# Tracing a minibinder across an archaeal DUF1874 protein

A single phenylalanine, carried on a strand, stands out in a binding site made mostly of helices and loops. It belongs to the target, a DUF1874 domain-containing protein from Archaea.

Target sequence: MARYLLSALITPFPPTENKATFEIERISLPTAKRWVEEGFVSAVGHESTASLLATLLGVEVPVNRVQVFLKPNDEALAVQFLVRLQEGQVLTLHQLVQLYDEGKIQFVLIRRLV

Starting 90-residue minibinder: NEEEEDESFEERVRRYKAIFLKNFMRRLERLGLGDLAEIFDPNLTADNADEQFEKMKELWASNPEVRKKFGENFFTKEGELVFDSDALSQ

The two are predicted to dock like this:
Amino acid sequence: MARYLLSALITPFPPTENKATFEIERISLPTAKRWVEEGFVSAVGHESTASLLATLLGVEVPVNRVQVFLKPNDEALAVQFLVRLQEGQVLTLHQLVQLYDEGKIQFVLIRRLV
Amino acid sequence: NEEEEDESFEERVRRYKAIFLKNFMRRLERLGLGDLAEIFDPNLTADNADEQFEKMKELWASNPEVRKKFGENFFTKEGELVFDSDALSQ
């Protein structure tokens, strides 16, 4: 059973499979912090995203540009941005914290069931 | 979360600055630049985060090797920490 950290809410599964079932649950930041403390593999491909996640979650997040396929019993923690950010847009730490407080940055736990 | 209930917005921002600084120091060590991390107070908290953050900005401004290894877009010319949104769009 693998545990991944993802930079987006995605549910990729092996291309040799035709159907997958996922449970997707919005979780609190404290719950996300406890989840990452149990260990994970980073699939975060950009340094800024890794730095943001490391800051919010309080752990180191390596940059790791890998393709992930979720198999039965795999879990993933994803961050979801609920605002449209433009390419090349930069955000300050104040702006990030404010977006989180407005519910625009959320954590989602993905469990593949079958 | 009890900590979030007792914290003002500005206190929470300072706490996140302290967390970023701890990760910054760890990255300096991994990059073989650990001697540069010695300028920071090892007990980083919300109470000293702004002071310690100014040290990071000075280190950044004065060290091209650090800027090269961390990427030149972590700080504006005014010294404000920024996050690039290219990977964050949904």

The binder's first helix lay along the target's Thr55, Leu93, His94 and Val97, while its C-terminal loop reached His46 and that phenylalanine, Phe81. All structures and binding outcomes here were computed, not measured. Each trial altered the best design so far, called the parent. Replaced residues are always the binder's, and the residues they touch are the target's.

## 1. Ser89Tyr and Gln90Lys

At the binder's tip, Ser89 had no steady contact and Gln90 grazed Ala8 and Phe81. Checked in silico, the pair looked like a wash, and the parent stayed. Tyr89 packed on Leu85 and hydrogen-bonded to the Val83 backbone, while Lys90 brushed His46. Contacts made by a flexible tail may be worth little.

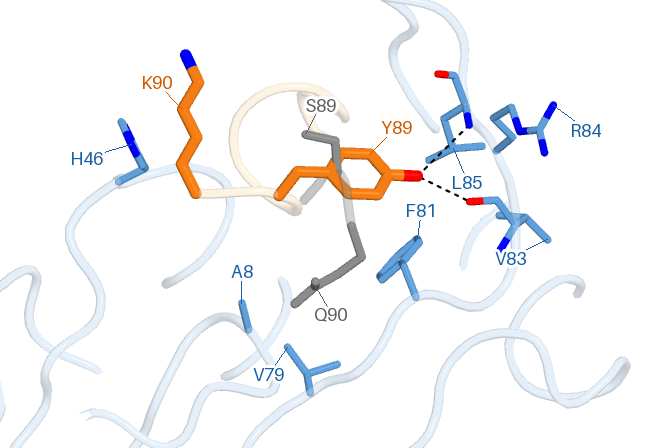
Ser89Tyr and Gln90Lys near target His46, Phe81, Val83 and Leu85, with old side chains gray, new ones orange and target residues blue. Each close-up shows one of several predicted models, with close polar atoms joined by dashes; the text goes by what most predictions agree on, which may be fewer bonds.

## 2. Ala87Ser

Ala87, in the C-terminal loop, packed on His46. Set against the parent, the variant was indistinguishable in predicted binding and was not kept. Serine held that packing and added a hydrogen bond to Thr49, which perhaps only repaid the cost of taking its hydroxyl out of water.

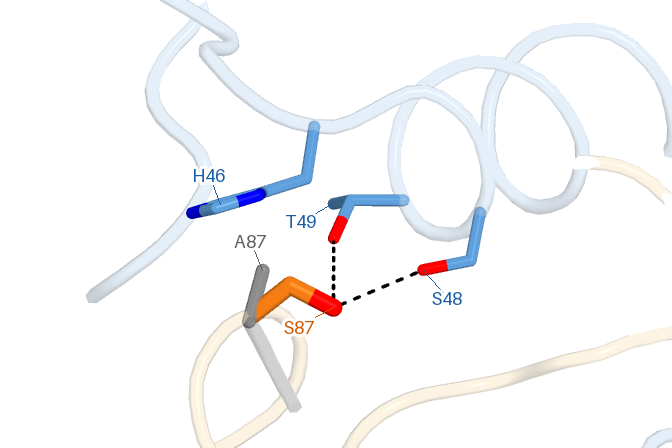
Ala87Ser with target His46, Ser48 and Thr49.

## 3. Ser85Arg

Loop residue Ser85 packed on Leu85 and hydrogen-bonded to the Gln86 backbone. The variant was predicted to bind about equally and was set aside. Arginine lay along Leu85, Gln86 and Glu87 and bonded to the Leu85 backbone instead, apparently an even trade.

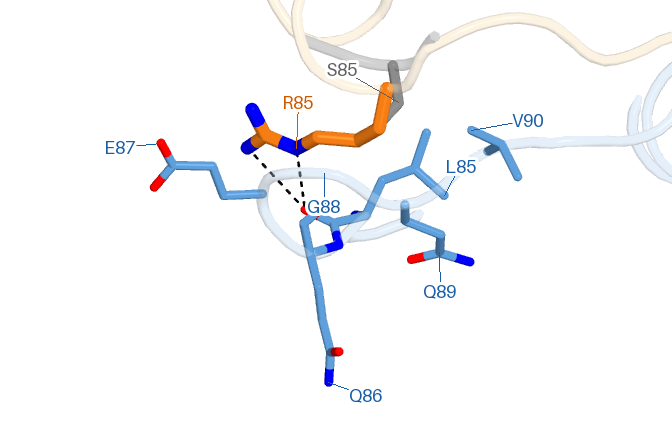
Ser85Arg beside target Leu85, Gln86 and Glu87.

## 4. Glu10Asp and Leu81Ile

Glu10, on the first helix, hydrogen-bonded to His94, and loop residue Leu81 grazed Leu91 and Leu93. After both replacements, modelled affinity was about the same, so the parent stood. The shorter Asp10 lost its bond, while Ile81 packed on Leu93. The effects may have cancelled, or both been small.

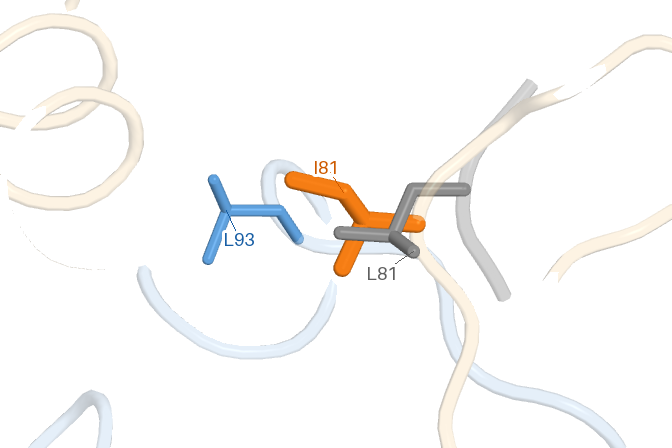
Leu81Ile beside target Leu93.

## 5. Val82Ala and Ser85Ile

In the loop, Val82 brushed Val90, and Ser85 touched Leu85 and Gln86. The computed comparison showed no real change, and neither replacement was kept. Ala82 packed on Val90, while Ile85 met Leu85 and Leu91 and made a backbone hydrogen bond with Gln89. Position 85 seemed tolerant of quite different chemistry.

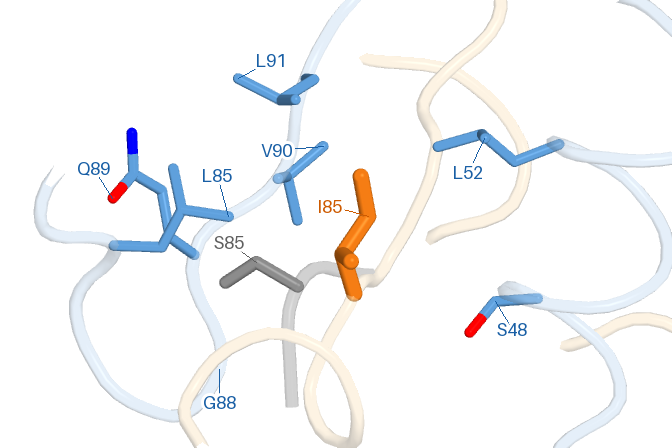
Ser85Ile among target Leu85, Gln89 and Leu91.

## 6. Leu31Tyr and Phe83Leu

Leu31, on the first helix, had no steady contact, and loop residue Phe83 packed on Leu52, Leu91 and Leu96. Against the parent, predicted binding was superior, and this variant became the parent.

Tyr31 packed on Glu47 and hydrogen-bonded to it, as a phenol can with a carboxylate. Leu83 packed on Ser48 and paired its backbone with Gln89, while the binder's Phe20 gained Ser51 and Leu93. The smaller leucine may have let the binder settle closer, but neither replacement was tried alone.

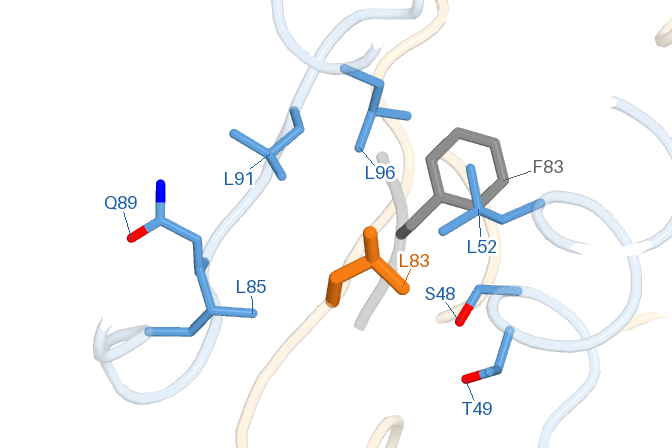
Phe83Leu near target Ser48, Leu52, Gln89 and Leu91, with the old binder laid onto the new pose.

## 7. Ile19Gly and Phe70Asn

Ile19, on the first helix, packed on Thr55, and Phe70, on the fourth, grazed Glu47. The variant was expected to bind far worse and was dropped. Neither new residue held a contact, the pose shifted, and the binder's Phe20 and Phe74 left Leu93 and Ser48. Glycine tends to weaken helices and asparagine cannot replace an aromatic ring's packing, so either could have been responsible.

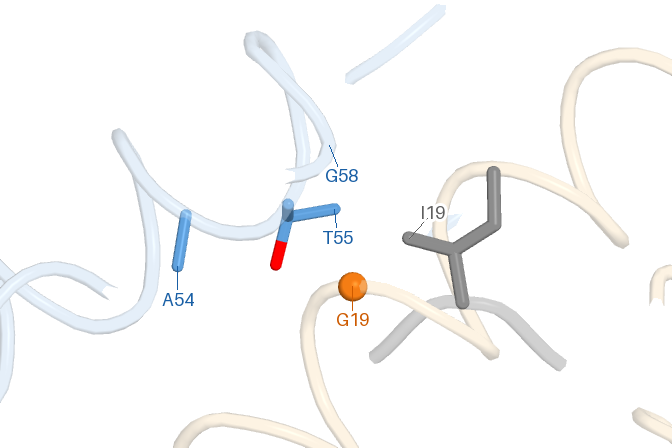
Ile19Gly near target Ala54, Thr55 and Gly58.

## 8. Ser85Arg

In this parent, Ser85 had no steady contact. After the replacement, predicted affinity was essentially unchanged, and serine stayed. Arginine again lay along Leu85, Gln86 and Glu87, possibly too exposed to contribute much.

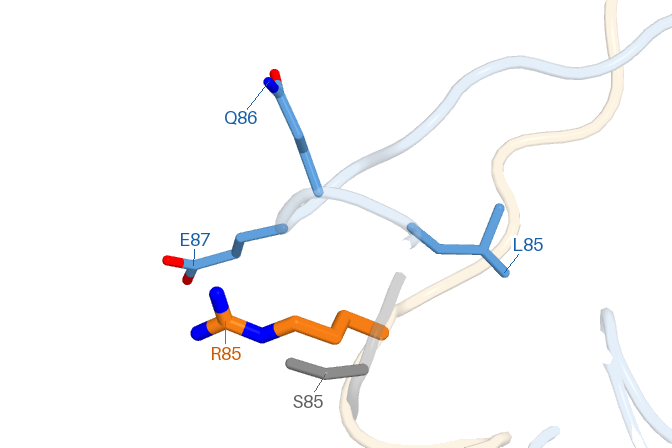
Ser85Arg with target Leu85, Gln86 and Glu87.

## 9. Asn43Glu

Asn43 sat in a loop away from the target. In silico, the replacement looked like a downgrade and was discarded. Glu43 touched nothing either, yet the binder's Asp84 lost Glu87 and Gly88, and its Asp86 lost His46, though other loop contacts formed. The contacts do not explain this distant effect.

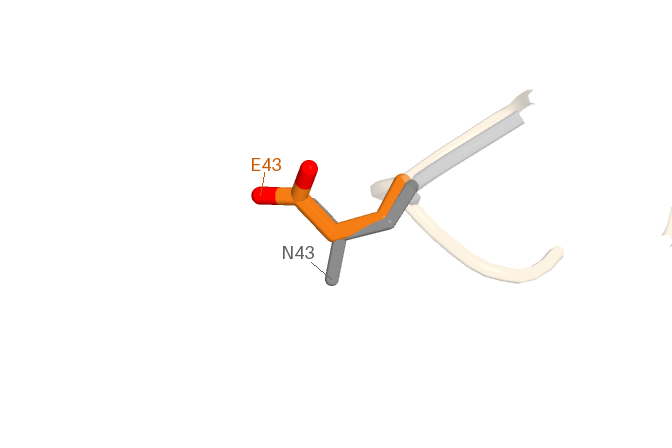
Asn43Glu, with no target residue close enough to draw.

## 10. Tyr31Glu

Tyr31 packed on and hydrogen-bonded to Glu47. Compared with the parent, the variant had inferior modelled binding, so tyrosine remained. Glu31 made no steady contact, and the binder's Asp84 lost Glu87 and Gly88. Removing the ring and hydroxyl, and placing an acid near another acid, could both have hurt.

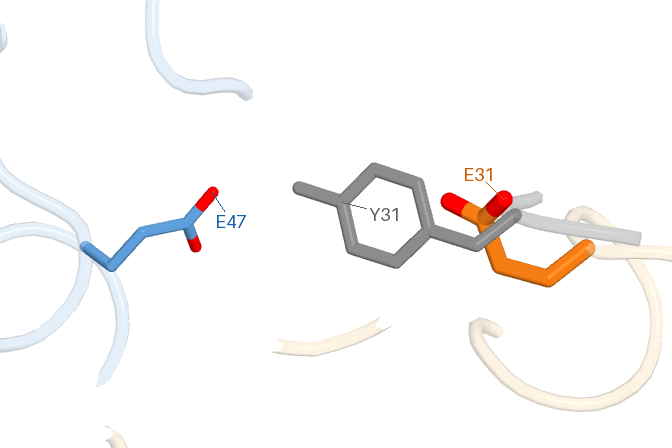
Tyr31Glu near target Glu47.

## 11. Tyr16Val

Tyr16, on the first helix, spanned Thr55, Leu56 and Val97. The variant was predicted to bind worse and was not kept. Valine reached only Val97, and the binder's Leu83 lost its backbone bond with Gln89. A short side chain probably could not cover this broad, largely nonpolar patch.

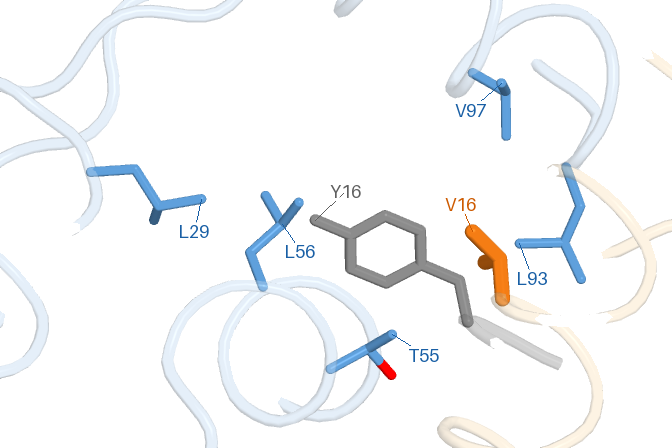
Tyr16Val facing target Thr55, Leu56 and Val97.

## 12. Tyr16His and Ala87Tyr

Tyr16 covered that same patch, while Ala87 packed on His46 and bonded through its backbone to Thr49. After the replacements, computed affinity was lower, and the parent stood. His16 missed Leu56, and Tyr87 kept His46 but lost the Thr49 bond. Too small a ring at 16, too much bulk at 87, or both might account for this.

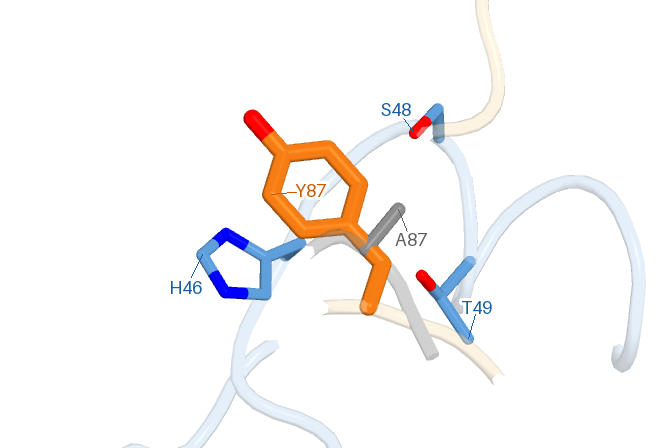
Ala87Tyr with target His46, Ser48 and Thr49.

## 13. Asp84Thr and Asp86Glu

In the loop, Asp84 packed on Glu87 and hydrogen-bonded to the Gly88 backbone, while the Asp86 backbone bonded to His46. The pair looked like a downgrade in the model and was dropped. Thr84 merely packed on Gly88. Glu86 kept its bond but brought negative charge close to Glu87. The lost bond and the repulsion were both plausible causes.

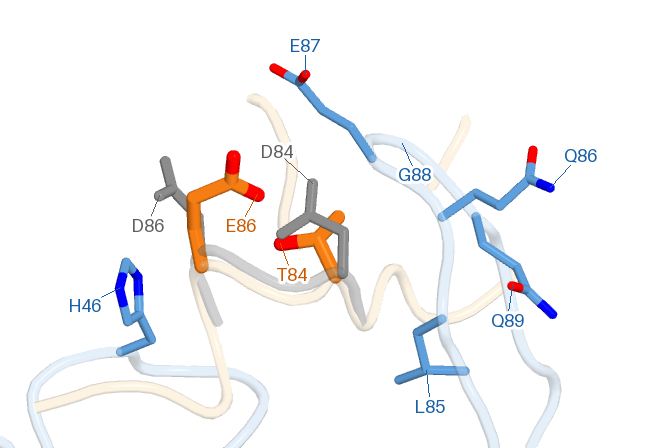
Asp84Thr and Asp86Glu near target His46, Glu87 and Gly88.

## 14. Arg27Thr and Ser85Arg

Arg27, on the first helix, formed a salt bridge with Glu47 and hydrogen-bonded to the Val61 backbone. Ser85 had no steady contact. Set against the parent, the variant was superior in predicted binding and succeeded it.

Thr27 only grazed Glu47, but the binder's Arg30 switched its salt bridge from Glu60 to Glu47. Arg85 sat near the like-charged Arg84 of the target. Because Ser85Arg alone had been neutral in this parent, Arg27Thr was the likelier contributor, perhaps by making room for Arg30.

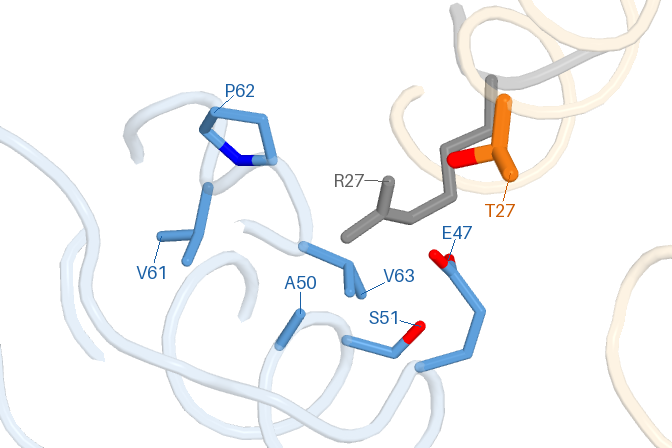
Arg27Thr near target Glu47, Ser51 and Val61.

## 15. Val13Ile and Lys17Phe

On the first helix, Val13 packed on His94 and Val97, and Lys17 on Leu93. The variant was predicted to bind far worse and was discarded. Ile13 added Leu93, but Phe17 scarcely met it, the binder's Phe20 and Phe53 both lost it, and its Glu10 lost His94. The added bulk may have crowded a close fit, though neither replacement could be singled out.

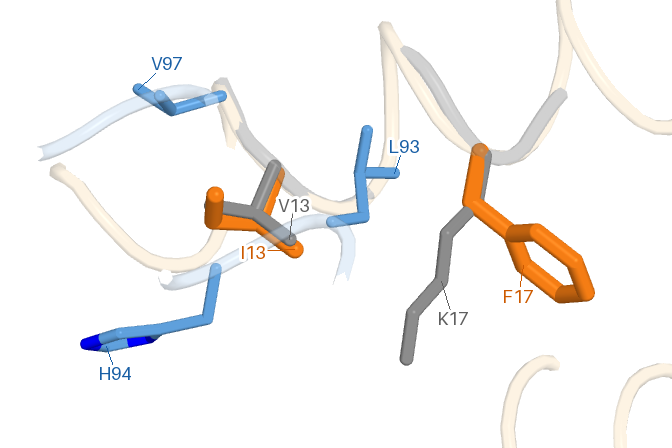
Val13Ile and Lys17Phe facing target Leu93, His94 and Val97.

## 16. Glu58Lys

Glu58, on the third helix, had no steady contact. After the replacement, predicted affinity was higher, and the variant became the parent. Lys58 also stayed clear of the target, but the binder's Leu83 traded Phe81 for Leu96, and its Arg85 no longer sat near Arg84. Reducing the binder's net negative charge might have helped, but the contacts gave no direct explanation.

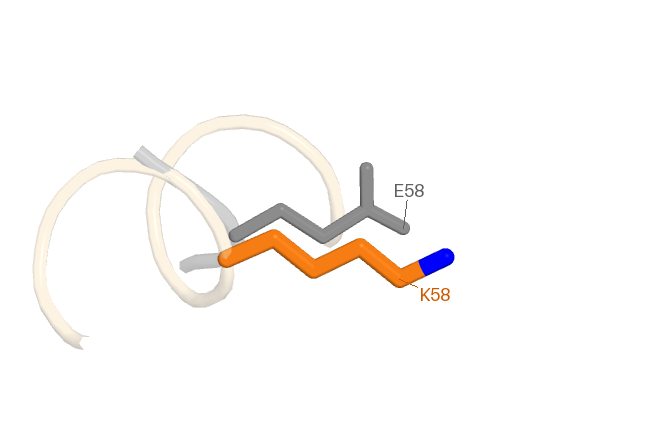
Glu58Lys, with no target residue near enough to draw.

## 17. Ala87Ser

Ala87 still packed on His46 and bonded through its backbone to Thr49. Checked in silico, serine looked like a downgrade, and alanine stayed. Ser87 made the same contacts, while the binder's Asp84 lost Gln89. Unlike in trial 2, the hydroxyl gained no new bond, perhaps leaving the cost of its burial unpaid.

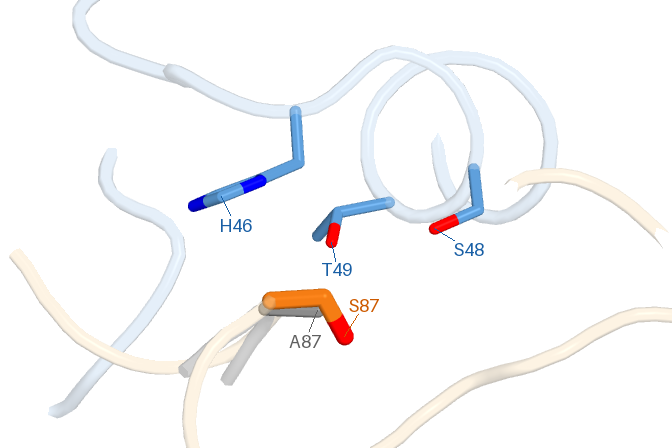
Ala87Ser beside target His46, Ser48 and Thr49.

## What this target wants

The best design, from trial 16, carried Arg27Thr, Leu31Tyr, Glu58Lys, Phe83Leu and Ser85Arg. It was predicted to bind far better than the start, with a confidently modelled interface.

Final sequence: NEEEEDESFEERVRRYKAIFLKNFMRTLERYGLGDLAEIFDPNLTADNADEQFEKMKKLWASNPEVRKKFGENFFTKEGELVLDRDALSQ

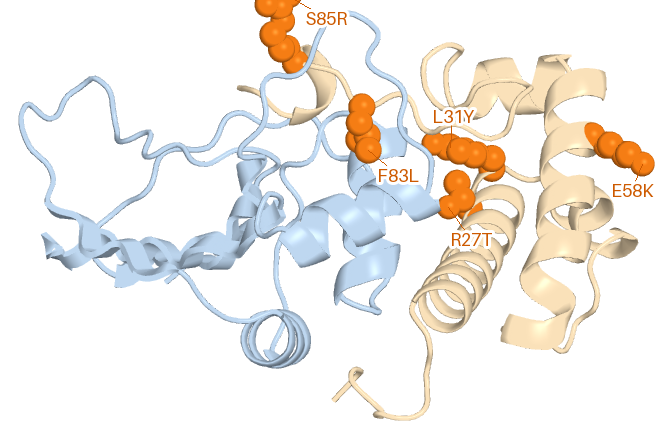
The final complex, with the target pale blue, the binder pale orange and side chains that differ from the start as orange spheres.

The predictions favor a closely fitted nonpolar face on the binder's first helix. Tyr16 supplied a large ring for the target's Thr55, Leu56 and Val97, and Ile19 also covered Thr55. The binder's Val13 met His94 and Val97, while its Lys17 and Phe20 lay against Leu93.

At the target's Glu47, they favor a hydrogen-bonding aromatic at binder position 31 and a salt bridge from Arg30, probably with a short side chain at 27. In the C-terminal loop, they favor Leu83 against the target's Leu52, Leu91 and Leu96, Asp84 bonding to the Gly88 backbone, and a small alanine at 87 beside His46. Binder position 85 was permissive, and lysine was preferred to glutamate at 58 despite touching nothing.

The predictions argue against shrinking Tyr16, enlarging positions 13 and 17 together, stripping Ile19 and Phe70 together, and placing glutamate at binder position 31 or 43.